Designing a minibinder against bacterial acylphosphatase

A surface made largely of loops, where nonpolar side chains lie among charges of both signs, poses an awkward chemical problem. Covering the nonpolar groups releases water, but any polar group buried along with them needs a new partner. Bacterial acylphosphatase, the target here, presents such a site to a helical minibinder of 87 residues. All structures and effects on binding described here are computed, and none has been observed experimentally.

The target sequence is: MKKTMHCFVSGRVQGVCFRMETCEQAQLFGLTGWVRNLPDGRVEVMASGEETQLKQLRDWLKQGPDLARVLNVEYEELEHQEFDGFTIR

The starting binder sequence is: DKKYEKYRKELLKILDDFEETGNYEKLRENFRKYIERVAKEEGVPVTEDFYKDFFDDDGIPILAEARQRGKKLFDKFFDKLFKPLMK

Predicted starting complex, target first:
Amino acid sequence: MKKTMHCFVSGRVQGVCFRMETCEQAQLFGLTGWVRNLPDGRVEVMASGEETQLKQLRDWLKQGPDLARVLNVEYEELEHQEFDGFTIR
Amino acid sequence: DKKYEKYRKELLKILDDFEETGNYEKLRENFRKYIERVAKEEGVPVTEDFYKDFFDDDGIPILAEARQRGKKLFDKFFDKLFKPLMK
């Protein structure tokens, strides 16, 4: 069953290639959506696809890139939304 | 390939100079100039948003920290820098 999730990642998460690696993982998992840096220092992710692959991305977000230090991942499950590929915003 | 190794060695020289001097302002300046030069040589436009993936909150390039952590980690992050700058 396809869903959309809306995530916020806190910690040392900007300036450590977080967006690039998130995009790579999402594309590998076959997810669509986007990732962006927020002015408050968080990373925001919107991802759509199968629930299994969404969980894989959430689990990866808890770790992030090697030099990231993720403190928290907050998420909300939404009704499925369609996106063109997975992009960095 | 030859471009990869050329650009890798050029960046390593910038980071080696930093290890000798400890001059953070010079490191920031030289790293940014390096990216601008490589992007121009390869004909790839880069935006200010591109730089935000590689500089921490203090404006220090993440590749400096990766270099200090070891060759494998440096090469991993260098690949992430290099690939978008190539066609």
């Amino acid at each position: 069953m396809k869903k959309t999730m809306h995530c916020f990642v806190s910690g040392r998460v900007q300036g450590v290639c977080f967006r690039m690696e998130t995009c790579e993982q999402a594309q590998l998992f076959g997810l669509t959506g986007w990732v962006r840096n927020l002015p408050d220092g968080r990373v925001e992710v919107m991802a759509s696809g199968e629930e299994t692959q969404l969980k894989q991305l959430r689990d990866w977000l808890k770790q992030g890139p090697d030099l990231a230090r993720v403190l928290n991942v907050e998420y909300e499950e939404l009704e499925h939304q369609e996106f063109d590929g997975f992009t960095i915003r | 390939d030859k471009k990869y190794e050329k650009y890798r060695k050029e960046l390593l020289k910038i980071l080696d100079d930093f290890e000798e001097t400890g001059n953070y302002e010079k490191l920031r300046e030289n790293f940014r100039k390096y990216i601008e030069r490589v992007a121009k040589e390869e004909g790839v436009p880069v935006t200010e948003d591109f730089y935000k993936d590689f500089f921490d909150d203090d404006g220090i390039p993440i590749l400096a920290e990766a270099r200090q952590r070891g060759k494998k980690l440096f090469d991993k992050f260098f690949d992430k820098l290099f690939k978008p700058l190539m066609k």

The target offers loop residues R12, G15, V16, C17, D66 and L67, helical residues R19, M20, E21 and E24, and N37 on a strand. The binder's third helix lies along the target's stretch from G15 to M20, its fourth faces target R12, V16 and L67, and its fifth reaches from target D66 to E24. Each variant is made from, and compared with, the best design so far, called the working design.

The first variant is K80Y+K83R, both changes in the binder's fifth helix. K80 rests against target C17 and E21 and forms salt bridges with E21 and E24, while K83 has no lasting contact. The pair is predicted to be advantageous and becomes the working design. Y80 lies across target C17, M20, E21 and E24 and hydrogen-bonds to E24, while R83 has no regular partner. Binder L81 gains contact with target C17, although binder D49 loses its links to target R19 and binder D53 its backbone bond to C17. The broad aromatic ring may cover this patch better than lysine does, but the credit cannot be divided between the two changes.

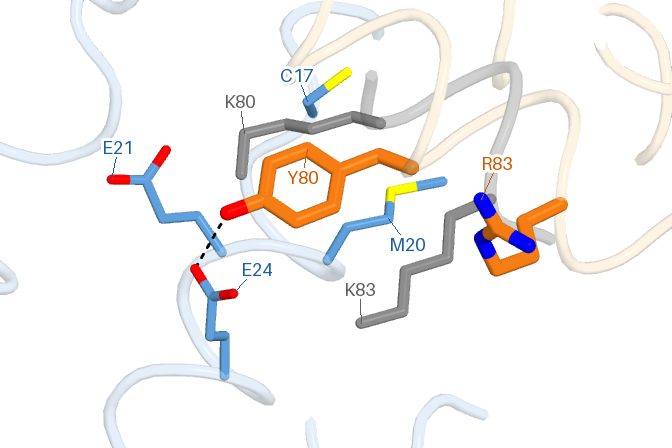
K80Y+K83R is shown with target C17, M20, E21 and E24, with old side chains in gray, new ones in orange and target residues in blue. Each close-up shows one of several predicted models, with close polar atoms joined by dashes; the discussion ignores those that don't recur across predictions.

K52E reverses a charge in the third helix, where the lysine only grazes target G15. The change is computed to be favorable and is carried forward. E52 makes a backbone-to-backbone hydrogen bond with target G15 and also bonds to N37. Binder D49 recovers its links to target R19, and binder D53 gains a backbone bond to target V16, while binder D56 and L81 lose their contacts with target R12 and C17, respectively. A plausible reading is that an acid suits the neighborhood of target R19 and helps the helix settle against the loop.

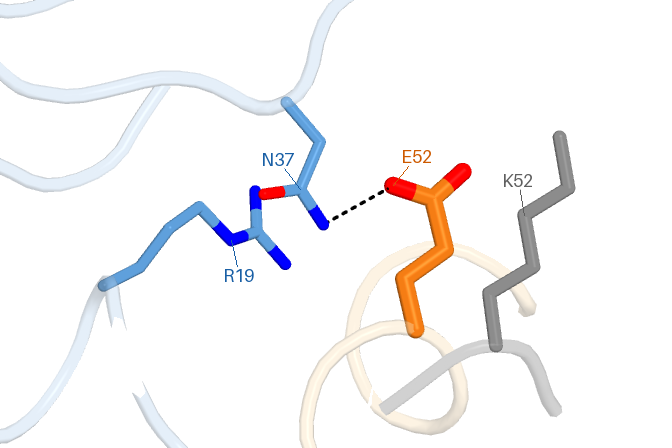
K52E is shown with target R19 and N37.

F77P replaces a fifth-helix phenylalanine that sits against target C17 and L67. The result is a large predicted loss, and the working design stands. The model finds no reliable placement for the binder. Proline removes the aromatic surface and lacks the backbone NH needed within a helix, so both packing and helix shape probably suffer.

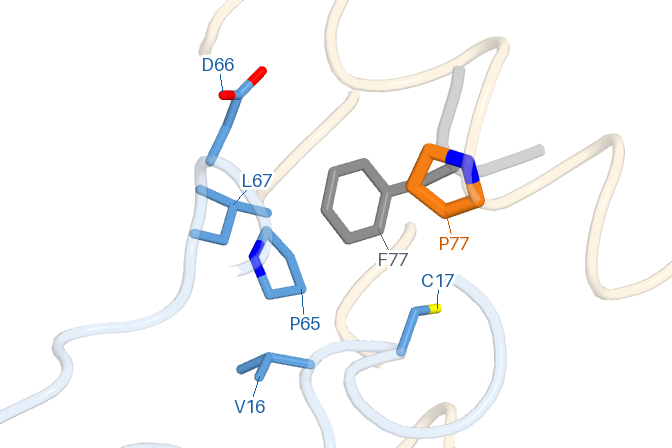
F77P is shown with target V16, C17, P65, D66 and L67.

One turn earlier, L73H alters a leucine that lies against target D66 and L67. This variant is much less likely to bind, by the model, and is set aside. The histidine only brushes those two residues, suggesting that a flat, polar ring cannot reproduce leucine's nonpolar fit.

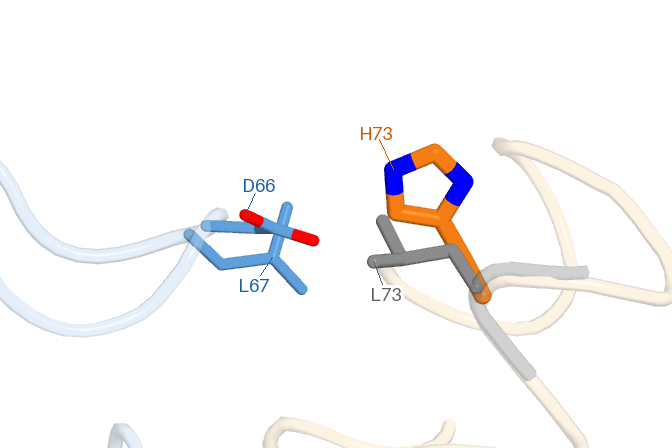
L73H is shown with target D66 and L67.

D53L+I62V involves the third and fourth helices. Binder D53 bonds through its backbone to that of target V16 and C17, rests against R19 and M20, and forms a salt bridge with R19. Binder I62 contacts target V16 and L67. The pair is predicted to be severely damaging and is dropped. No dependable bound arrangement emerges. Loss of the charge pair or of some nonpolar bulk could be responsible, and this variant cannot distinguish them.

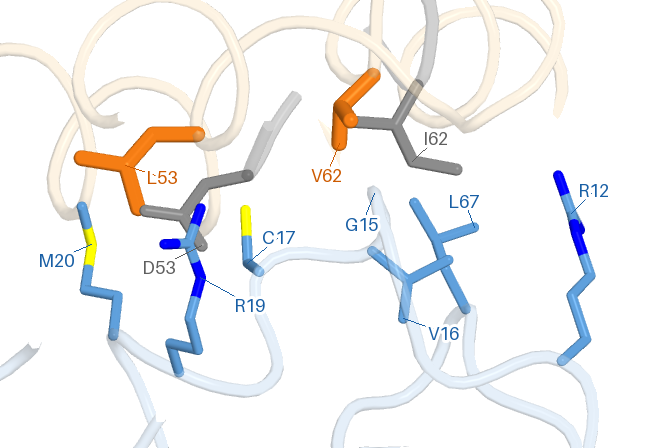
D53L+I62V is shown with target R12, G15, V16, C17, R19, M20 and L67.

D53A+F55R shortens the same aspartate, the partner of target R19, and puts arginine in place of a binder loop phenylalanine that skims target G15. The combination is computed to be highly unfavorable and is not kept. The binder's position becomes uncertain. Removing an acid and adding a base near an arginine-bearing surface may both hurt, though neither effect is isolated.

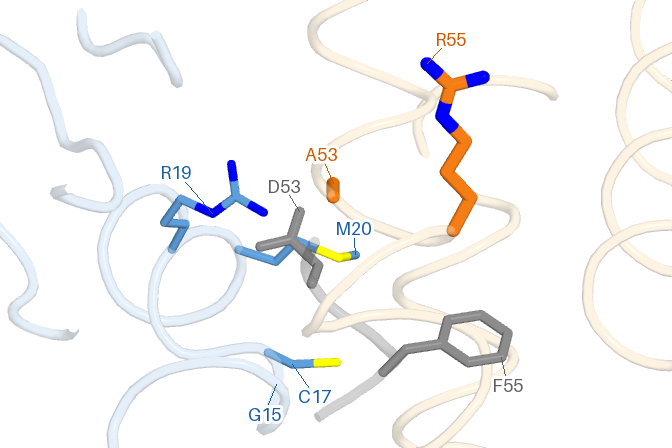
D53A+F55R is shown with target G15, C17, R19 and M20.

D53L+R83Y changes two charged residues: binder D53 pairs with target R19, and R83 in the fifth helix now pairs with target E24 in the working design. A large predicted loss follows, and the variant is discarded. The model cannot settle on a complex. Neither replacement can form a salt bridge, so either or both could contribute.

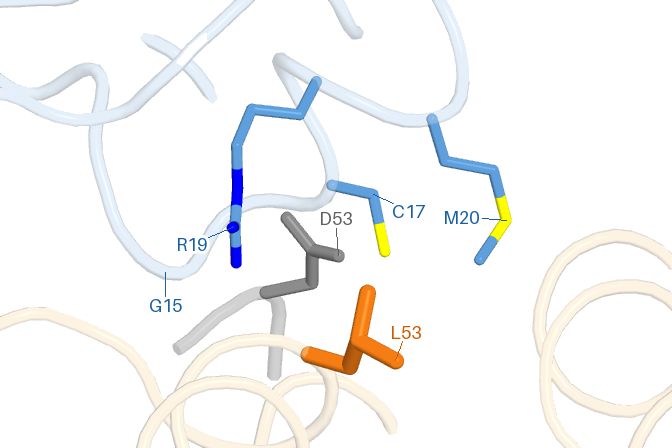
The D53L change is shown with target G15, C17, R19 and M20.

E29K reverses a charge in the binder's second helix, at a position with no persistent target contact. It is predicted to be tolerated, with essentially no difference, and the working design retains E29. The lysine also stays clear of the target, which probably explains why the charge matters so little.

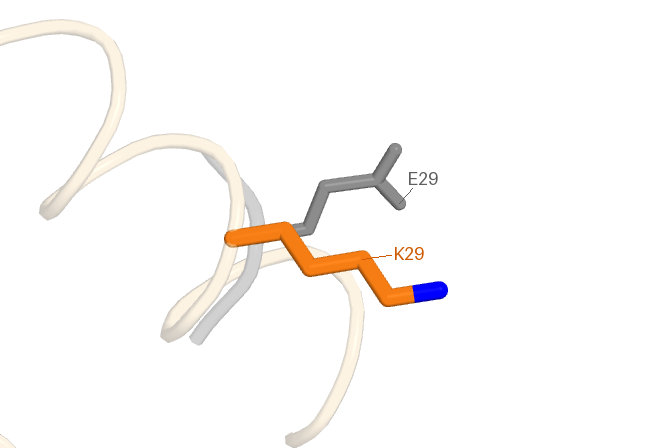
E29K is shown, with no target residue near enough to draw.

D53Y changes only the aspartate that meets target V16, C17, R19 and M20. By the model, the variant is far less likely to bind, so D53 stays. There is no trustworthy bound structure, and this time position 53 alone accounts for the result. Tyrosine can hydrogen-bond, but it lacks the negative charge that complements target R19 and may be too bulky for such a close backbone approach.

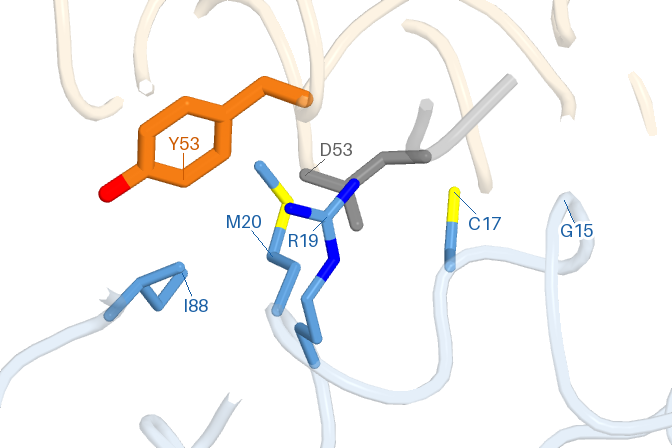
D53Y is shown with target G15, C17, R19, M20 and I88.

I62L moves a side-chain branch in the fourth helix, where isoleucine meets target V16 and L67. It is computed to be strongly unfavorable and is not adopted. Leucine still touches both residues and reaches target C17 as well, so the contacts do not explain the loss. The precise shape of the side chain may matter.

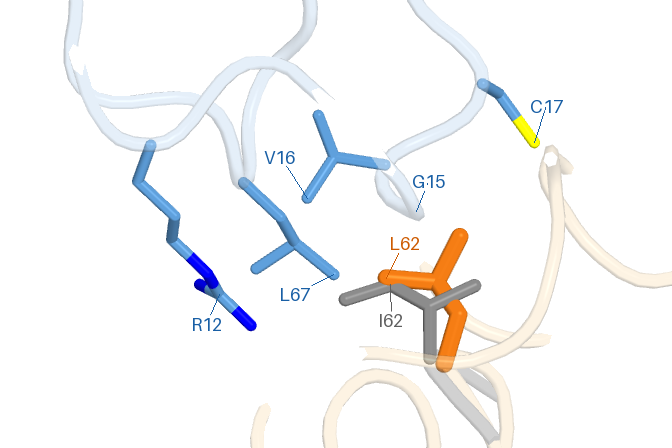
I62L is shown with target R12, G15, V16, C17 and L67.

K76E+Y80P falls in the fifth helix. Binder K76 forms salt bridges with target E21 and D66, while binder Y80 covers target C17, M20 and E21 and hydrogen-bonds to E21 and E24. The pair brings a steep predicted loss and is rejected. The binder can no longer be placed with confidence. Glutamate would face two acids, and proline would remove the ring and probably distort the helix, but their shares are unknown.

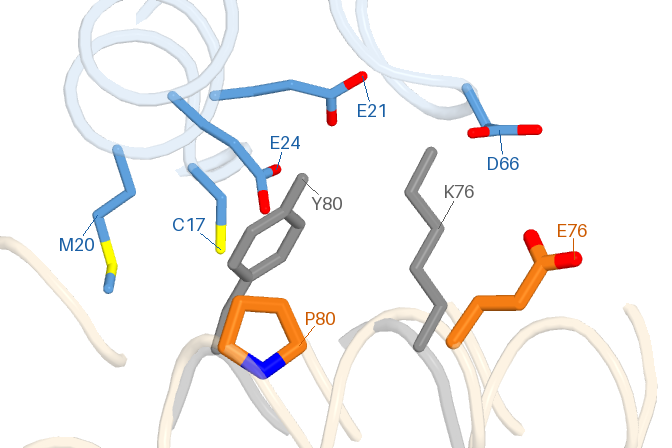
K76E+Y80P is laid onto the earlier design's pose, with target C17, M20, E21, E24 and D66.

E65K replaces a fourth-helix glutamate that pairs with target R12 and leans on L67. The change is predicted to be very damaging, and E65 is retained. The lysine puts a positive charge close to target R12. Binder D49 loses its links to target R19, and binder E52 its backbone bond to target G15. Repulsion is the likely cause, and new contacts from binder I62, R69 and L81 to target G15, D66 and C17, respectively, apparently do not compensate.

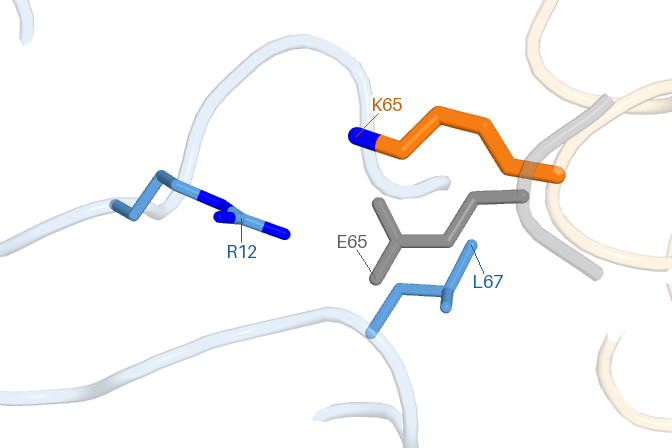
E65K is shown with target R12 and L67.

D53M puts a flexible, uncharged chain in place of the aspartate paired with target R19. It is computed to be highly unfavorable, leaving the working design unchanged. No well-defined complex results. Since pliable methionine fares poorly just as rigid tyrosine does, the missing carboxylate is the simplest explanation, and it also fits the paired variants containing leucine or alanine.

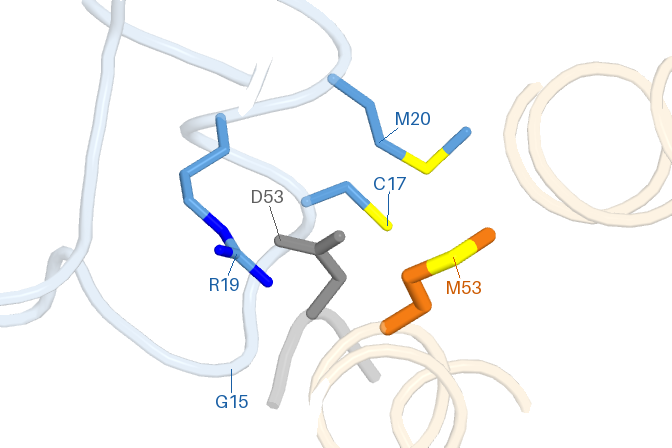
D53M is laid onto the earlier design's pose, with target G15, C17, R19 and M20.

A66L enlarges a fourth-helix alanine that makes only glancing contact with target L67. The variant is much less likely to bind, by the model, and is abandoned. With no reliable complex to inspect, the reason is uncertain, but leucine may crowd either the target or the binder's own helices.

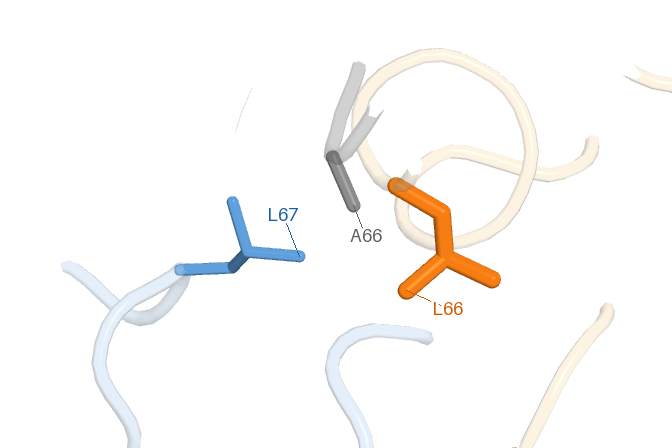
A66L is shown with target L67.

E52L replaces the third-helix glutamate that bonds to target G15 and N37. The predicted loss is large, so E52 remains. Leucine scarcely reaches target G15 and makes no bond to N37. Binder D49 loses its links to target R19 and binder D53 its backbone bond to target V16, while binder D56 and L81 regain their earlier contacts. This reverses the pattern seen with K52E, supporting the idea that glutamate seats this helix in a way that neither lysine nor leucine does.

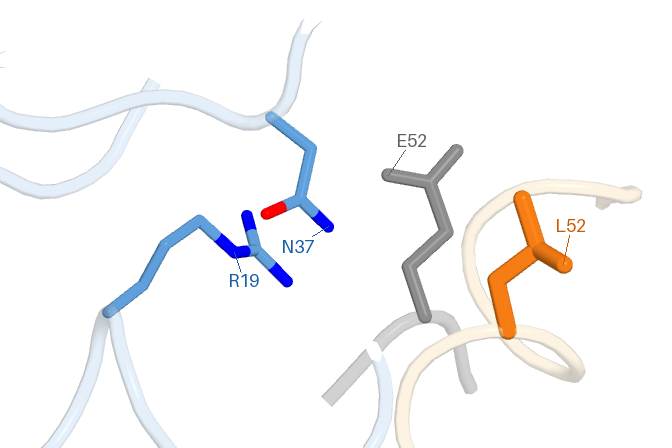
E52L is shown with target R19 and N37.

F55I changes the binder loop phenylalanine that lightly touches target G15. It gives a predicted gain and joins the working design. Isoleucine touches G15 just as lightly, but binder E52 gains a backbone hydrogen bond to target N37. Direct contact does not explain the gain, which may come from the smaller, branched residue adjusting the loop and the adjoining helix.

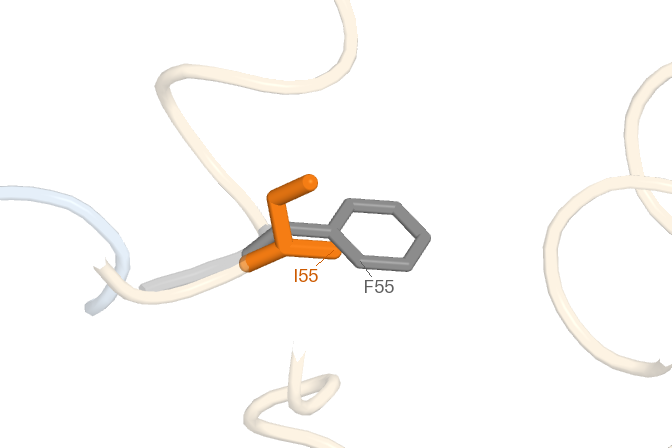
F55I is shown, with no target residue close enough to draw.

F54I+Y80K replaces two aromatic residues. Binder F54, in the third helix, rests on target C17 and M20, and binder Y80 shares that patch while bonding to target E21 and E24. The pair is predicted to be severely damaging and is not carried forward. I54 keeps only target M20, and K80 touches target E21 and pairs with E24. Binder K76 loses its salt bridge to target E21, although binder F50 gains contact with target M20, and binder D53 with target C17 and the backbone of F18. Thinner cover over C17 and M20 is a reasonable explanation, but neither change can be blamed alone.

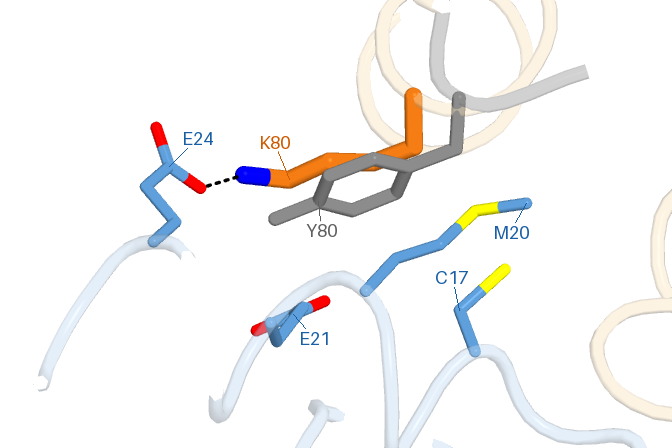
The Y80K change is shown with target C17, M20, E21 and E24.

I62L is tried again, now alongside I55, with the isoleucine still against target V16 and L67. It is computed to be unfavorable, though less so than before, and I62 stays. Leucine again adds target C17, while binder E52 gains a hydrogen bond to target N37 and binder Y80 loses one to target E21. These exchanges give no clear explanation, but the repeated loss suggests a preference for isoleucine's shape.

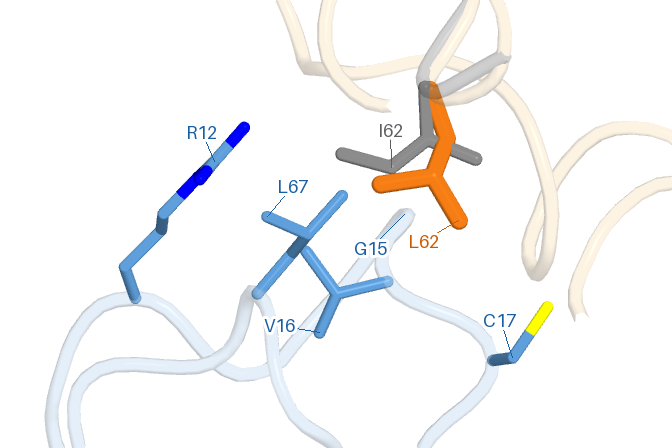
I62L is shown with target R12, G15, V16, C17 and L67.

The best design overall carries K52E+F55I+Y80 in place of K80+K83R, and by the model it is far more likely to bind than the start, with a confidently predicted interface. Its sequence is: DKKYEKYRKELLKILDDFEETGNYEKLRENFRKYIERVAKEEGVPVTEDFYEDFIDDDGIPILAEARQRGKKLFDKFFDYLFRPLMK

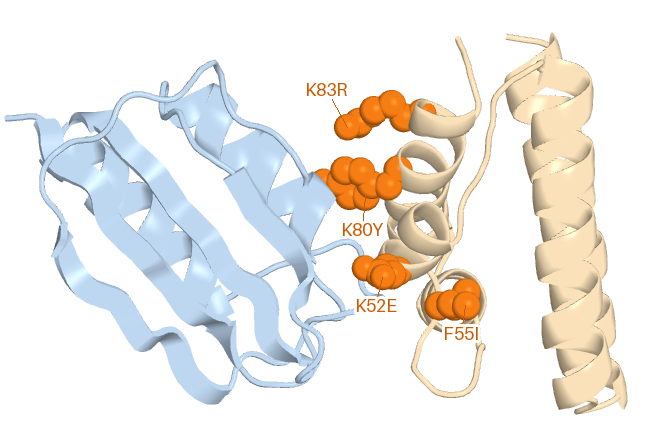
The whole final complex is shown with the target in pale blue, the binder in pale orange and the side chains that differ from the start as orange spheres.

The predictions favor a binder that covers the target's nonpolar center and matches the charges around it. On the basic side, they favor acids: binder D49 and D53 at target R19, binder E65 at target R12, and binder E52 beside target G15 and N37, with the third helix close enough for backbone hydrogen bonds to the target loop. On the acidic side, the modelled interface pairs binder K76 with target E21 and D66, and binder R83 with target E24, although neither position is tested alone.

Between these, the predictions favor binder F54, I62, L73, F77 and Y80 over target V16, C17, M20 and L67, with the tyrosine also bonding to the neighboring acids. The evidence for F54 and Y80 comes from paired changes. At the margin, binder position 55 does better with isoleucine than phenylalanine, and position 66 with alanine than leucine. The predictions argue against removing or reversing the acids at binder positions 52, 53 and 65, placing proline within the contact stretch of the fifth helix, putting histidine at 73, or treating leucine as interchangeable with isoleucine at 62.